User: The target is the bacterial DNA mismatch endonuclease Vsr: MADIKGKDTKPEMILRKGLHRLGFRYRLHDRNLPGKPDMVFPRYKAVIFAYGCFWNGHSCHLFKWPSSSEEIWHTKIERNMKVDKQNIIWLQEMGWRTGIVWECALKGKYKINREEVIELCAQWLQTTDMTSIEIGGQC

The starting nanobody, numbered sequentially, is: DVQLVESGGGLVQPGGSLRLSCAASESLDSRKLMAWYRQGPGEQRELVAVIASNHNALYADSVKGRFTISRDNAKNMVYLLMSNLRPEDTAVYYCNRTRRDPWGQGTQVTVSS

A model of the two together, with the target as the first chain:
């Protein structure tokens, strides 16, 4: 099974365009940082990941284990989850604030209003004593 | 303009609890963020907590695990449940739509033995 995770996914583009519109400037996929975060905001010492619910194993309605080739996919998703967790730890040890926006926050039945997701990120970016943020869809 | 009235502050001992309330003069847009801020003596107003329409909440690290923000859109109310209060939580507390409304008078919280 091919890795279908691309750099400029639709949820990622929603975040990039929204934050840029609000005046935030960022670097994309800095390969010198653990996990190559989707957006890097040096001014705020912060990074944001736009996680896919399937590939990153999110506990939500968009994720379900594949029925075929289950062993292969189960192993790959579990590896991604471990790698993601370790990358967050390393980033925080380096002094970076870390944000995660799950796909289900922006797509599907339980999505949040797009403007609210963008504004949550903006408020978090500007508030340095908020070390991390994780935004998922409404249950 | 939405008018916001904060209440529920008071004098409390360290380790105590308070529940702050914020009443809005008109219907809160359920698609808007609501937030609590605080301002200590000689300090700038700081974000304490923010809540989205889906009840996702963010907290300043200094209050995480001790404070809970909630909202009741039907009653046009936002709340801040504060527990295990410390002297450094002493401040005037304000609610707002993430700095979008005129500030209310706030409600004083004083944590002292």

Advisor: Every structure and binding outcome here comes from computation rather than experiment.

User: What happens in the first trial, with Leu33→Phe + Leu58→Val + Tyr59→Gln in the nanobody?

Advisor: The design ranks far worse. Originally, Leu33 in CDR1 rests against target Glu116, Glu119 and Leu120, while in CDR2 Leu58 meets target Leu120, Met130 and Ile133, and Tyr59 grazes Met130. The mutant cannot be placed reliably, so no single mutation can be blamed.

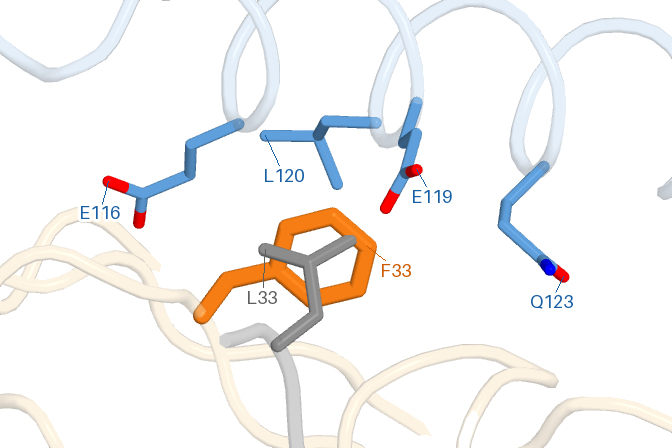
Leu33→Phe near Glu116, Glu119, Leu120 and Gln123, with the old side chain gray, the new one orange and target residues blue. Throughout, dashed lines are the polar contacts of just the one model drawn; only those that persist from model to model count as bonds in the text.

User: What about Leu33→Arg alone?

Advisor: The modelled interaction gets much weaker, again without a dependable binding position. The target's nearby glutamates might seem to invite arginine, but a long, charged side chain probably fits poorly where leucine lay against Leu120.

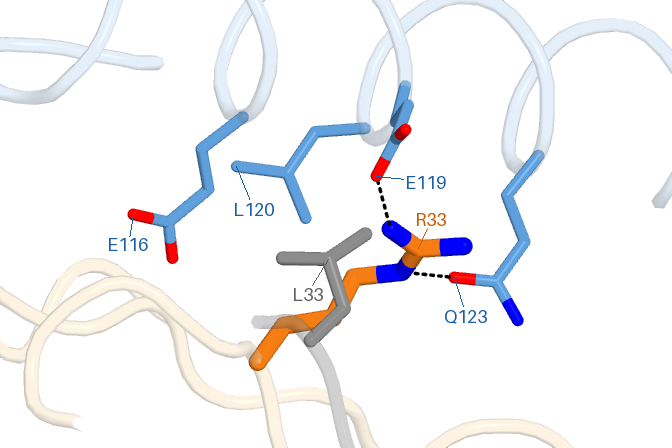
Leu33→Arg beside target Glu116, Glu119, Leu120 and Gln123.

User: And Leu58→Asn?

Advisor: This is predicted to improve binding, and it becomes the current lead. Asn58 gives up target Leu120 and Met130, keeps Ile133, and hydrogen-bonds to the backbone of Glu134. A small amide plausibly suits this strand's available backbone groups. The gain comes even though binder Leu47 loses Met130 and binder Asn56 loses its bond to Gly136.

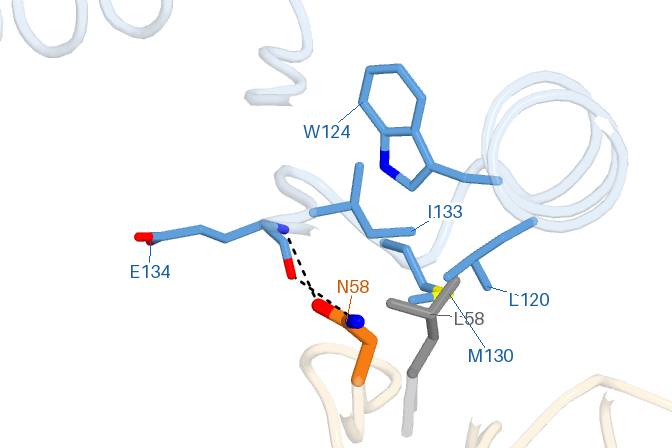
Leu58→Asn among target Leu120, Trp124, Met130, Ile133 and Glu134.

User: Building on that, how does Ser53→Arg + Thr98→Arg do?

Advisor: It ranks far worse than the current lead, and the nanobody shifts. Ser53 in CDR2 had hydrogen-bonded to target Glu116, whereas Arg53 only brushes Gln138. In CDR3, Thr98 had bonded to target Glu119 and touched Gln123; Arg98 just lies against Glu119. Neither arginine gains a salt bridge to offset the lost bonds.

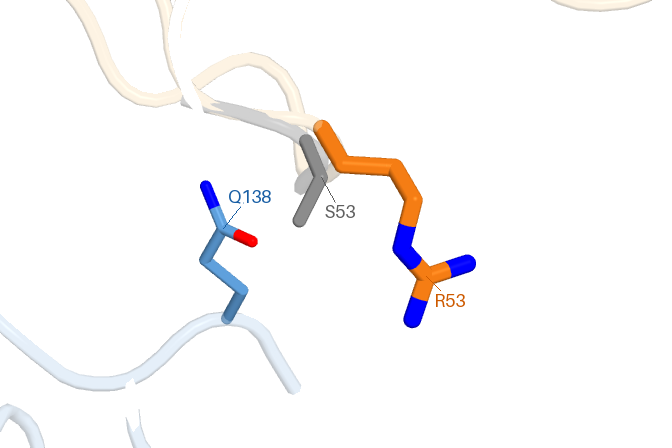
Ser53→Arg near target Gln138, with the old binder laid onto the new pose.

User: What does Thr98→Leu do by itself?

Advisor: Predicted binding is essentially unchanged, so the current lead stays. Leucine retains the contact with target Gln123 but has no hydroxyl for Glu119. Elsewhere, binder Asn54 gains a bond to the backbone of target Tyr110, and binder Leu33 loses Glu119. Threonine's hydrogen bond appears dispensable.

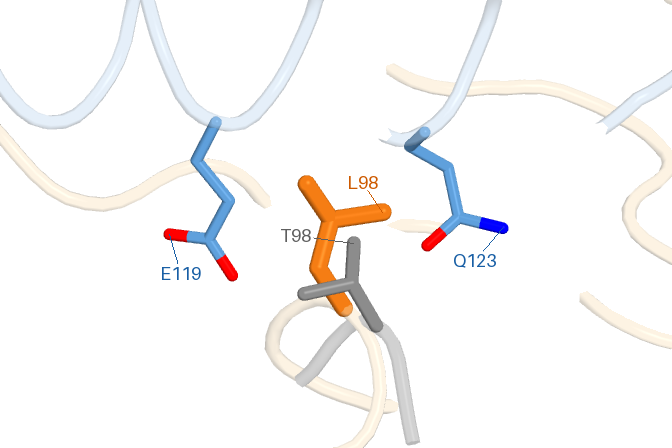
Thr98→Leu beside target Glu119 and Gln123.

User: How about Asn58→Val + Thr98→His?

Advisor: The pair is predicted to impair binding severely. Val58 restores hydrophobic contact with target Leu120 and Met130 but forfeits the Glu134 backbone bond. His98 holds no lasting contact, and binder Ser62 loses a bond to target Asp129. Either mutation could be responsible.

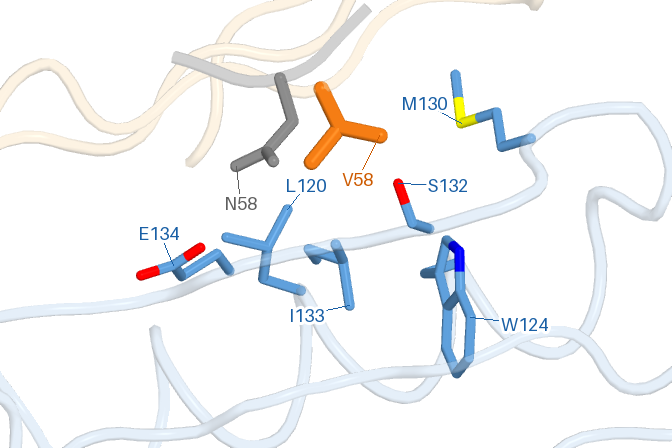
Asn58→Val among target Leu120, Trp124, Met130, Ser132, Ile133 and Glu134.

User: What comes of Lys32→Arg + Val50→Asp + Arg97→Leu?

Advisor: A much weaker modelled interaction. Binder position 32 only skims target Glu116 either way, and position 97 makes no stable contact before or after. Val50 in CDR2 had covered target Leu120, whereas Asp50 hydrogen-bonds to Gln123, and binder Asn58 loses its Glu134 bond. Putting charge beside a hydrophobic patch is a plausible cost, though it isn't tested alone.

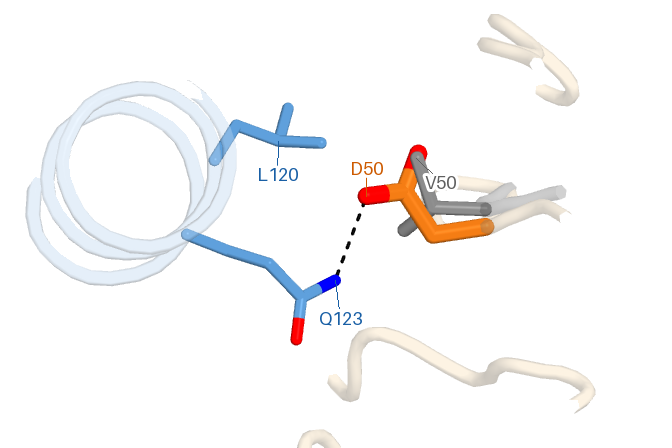
Val50→Asp near target Leu120 and Gln123.

User: And Asn56→Asp + Asn58→Leu + Arg97→Leu?

Advisor: That ranks far below the current lead. Both CDR2 asparagines had bonded to the backbone of target Glu134. Now Asp56 hardly reaches Ile135 and Gly136, Leu58 makes only nonpolar contact with Leu120 and Ile133, and Leu97 stays uninvolved. Binder Arg100 also loses its salt bridge to target Glu119. These lost polar links may together explain the drop.

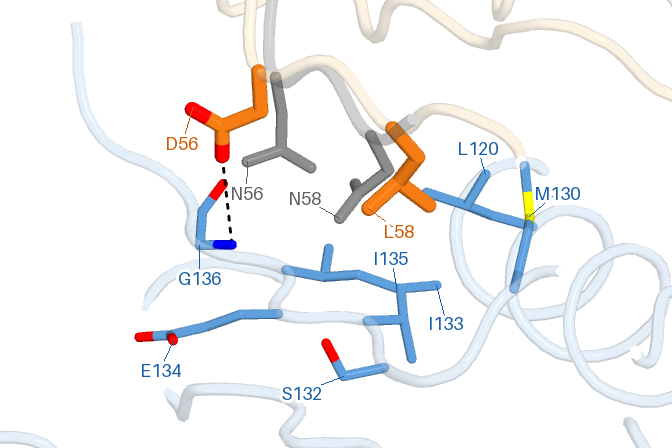
Asn58→Leu and Asn56→Asp near target Leu120, Met130 and Ser132 through Gly136.

User: What about Arg31→Ala + Ser53→Val + Asn58→Ala?

Advisor: Predicted binding falls sharply, with no trustworthy arrangement of the complex. Arg31 in CDR1 had only grazed target Asn113 and Glu116. Valine and alanine cannot supply the side-chain bonds that Ser53 made to Glu116 and Asn58 to Glu134, which may contribute.

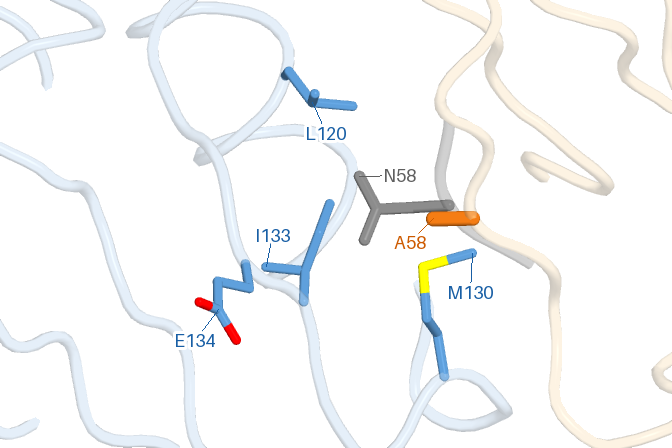
Asn58→Ala near target Leu120, Met130, Ile133 and Glu134.

User: How does Arg31→Ile + Leu33→Phe + Asn58→Asp fare?

Advisor: It ranks far worse, and its placement is too uncertain to read new contacts. Phenylalanine may crowd the target helix around Leu120, while aspartate lacks asparagine's hydrogen-bond donor and brings negative charge toward target Glu134. The individual effects can't be separated.

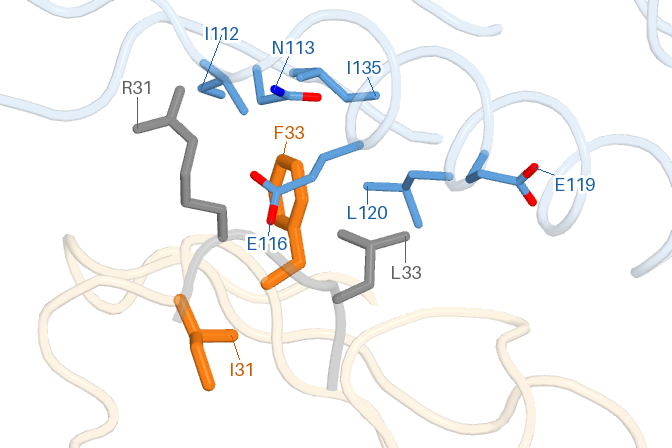
Leu33→Phe and Arg31→Ile near target Ile112, Asn113, Glu116, Glu119, Leu120 and Ile135.

User: And Leu33→Thr?

Advisor: The modelled interaction holds about steady, and the mutation isn't kept. Thr33 stays against target Glu116 and Leu120, loses Glu119, and hydrogen-bonds to Glu116 through both side chain and backbone. Compared with arginine, this suggests that a compact, uncharged residue fits even when it is polar.

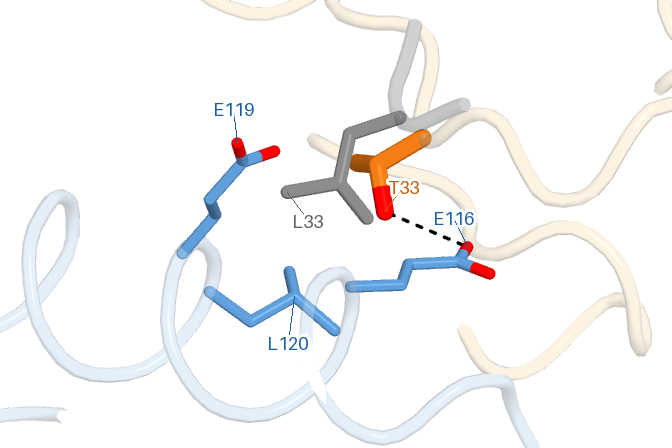
Leu33→Thr beside target Glu116, Glu119 and Leu120.

User: What happens with Arg31→Ile + Lys32→Ala?

Advisor: The design ranks better and becomes the current lead. Both old CDR1 residues had made only glancing contact with target Glu116. Ile31 has no persistent partner, but Ala32 nestles against target Ile112 and Gln138 as the nanobody shifts. Binder Leu33 trades Glu119 for Ile112, and framework Tyr37 bonds to target Gln123, although binder Ser53 loses its backbone bond to Glu116. Removing long, charged side chains may allow a snugger fit, but the credit belongs to the pair.

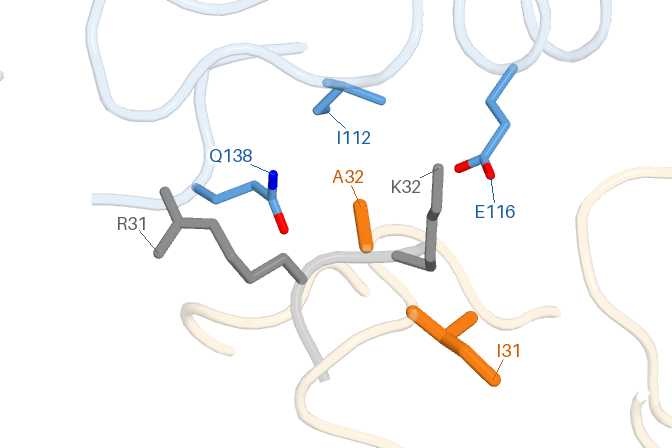
Lys32→Ala and Arg31→Ile near target Ile112, Glu116 and Gln138, with the old binder laid onto the new pose.

User: From there, what about Leu33→Ile + Ala52→Ile + Thr98→Leu?

Advisor: The modelled interaction gets stronger, and all three carry into the current lead. Ile33 keeps leucine's contacts with target Ile112, Glu116 and Leu120. In CDR2, Ile52 reaches target Ile112 and Ile135, where alanine had no steady partner. Leu98 preserves threonine's Leu120 contact and backbone bond to Gln123, adding Glu116 and Glu119. Fuller hydrophobic coverage probably outweighs the bonds that binder Ser53 and Asn54 lose to target Gln138 and Gly137. Thr98→Leu was neutral in the earlier pose, and no mutation is isolated in this one.

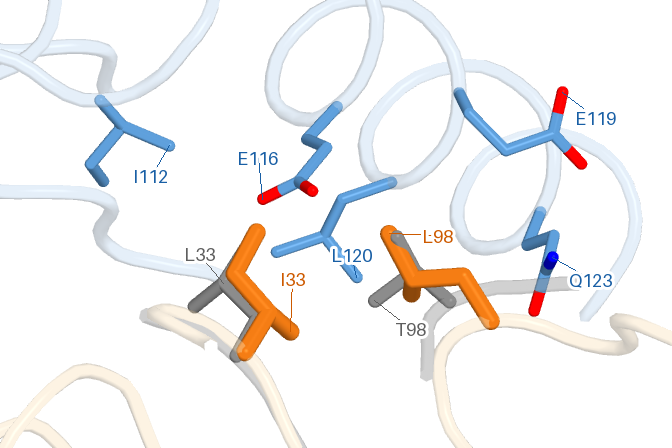
Thr98→Leu and Leu33→Ile against target Ile112, Glu116, Glu119, Leu120 and Gln123.

User: What does Ser53→Ala + Arg99→Lys do?

Advisor: It ranks about level, leaving the current lead in place. Ala53 touches target Gln138 as serine did, and Lys99 in CDR3 takes over arginine's contact with Gln123. Serine's hydroxyl has no bonding partner on the target in this pose, which may be why it isn't missed.

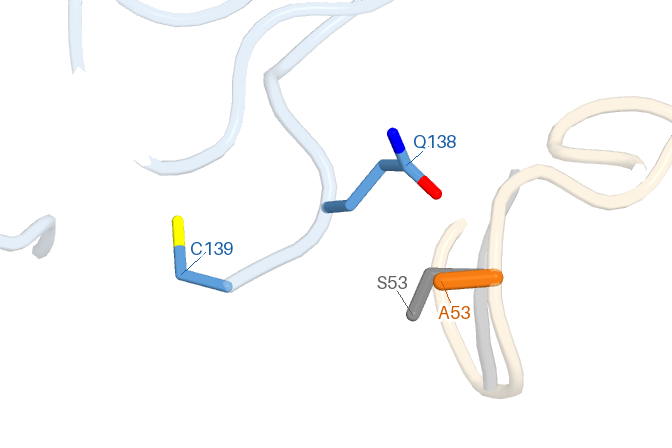
Ser53→Ala beside target Gln138 and Cys139.

User: And Asn58→Tyr?

Advisor: This is predicted to impair binding greatly. Tyr58 still touches target Ile133 and bonds to the Glu134 backbone, and it also leans on Glu134. Binder Ser53 and Asn54 regain their bonds, while framework Asp61 loses contact with target Met130. These changes don't explain so large a drop, though the ring may be too bulky here.

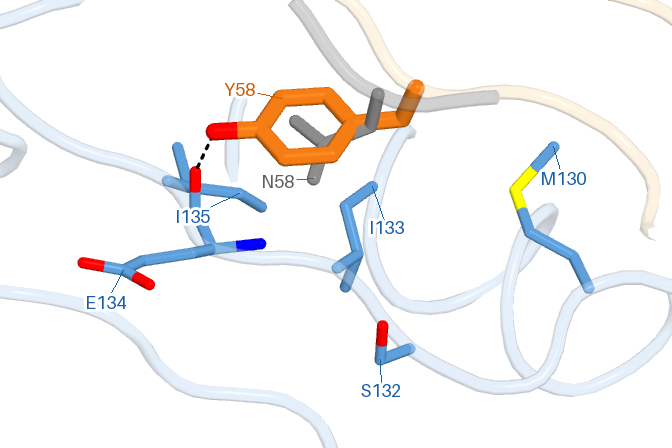
Asn58→Tyr near target Met130 and Ser132 through Ile135.

User: Which design is best overall?

Advisor: The one carrying Arg31→Ile + Lys32→Ala + Leu33→Ile + Ala52→Ile + Leu58→Asn + Thr98→Leu. It ranks far better than the start, with a confidently predicted interface.

Its sequence is: DVQLVESGGGLVQPGGSLRLSCAASESLDSIAIMAWYRQGPGEQRELVAVIISNHNANYADSVKGRFTISRDNAKNMVYLLMSNLRPEDTAVYYCNRLRRDPWGQGTQVTVSS

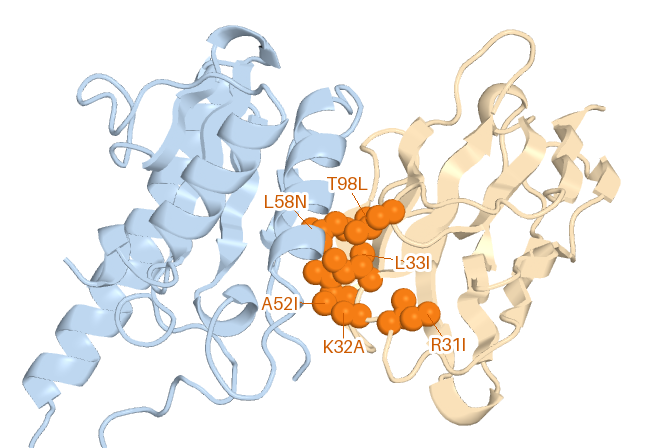
The whole final complex, with the target pale blue, the binder pale orange and side chains that differ from the start as orange spheres.

User: So what does this target want from a binder?

Advisor: The predictions favor nonpolar coverage of target Ile112, Leu120 and Ile135, supplied by a small Ala32 and aliphatic Ile33, Val50, Ile52 and Leu98 in the binder. At position 58 they favor asparagine, which reaches the Glu134 backbone without much bulk.

Polar contacts surround that patch, though their individual contributions aren't isolated. Framework Asp61 and Ser62 hydrogen-bond to the target's Asp129–Thr131 loop, binder Tyr37 and the Leu98 backbone engage target Gln123, and binder Arg97 now forms a salt bridge with target Glu116. Binder positions 53 and 99 tolerate conservative swaps.

The clearest things to avoid are arginine at 33 and tyrosine at 58. Phenylalanine at 33, aspartate at 50, and arginine at 53 and 98 are also suspect, but appear only in combinations. Overall, the predictions favor side chains that fit closely over charges chosen simply to oppose the target's glutamates.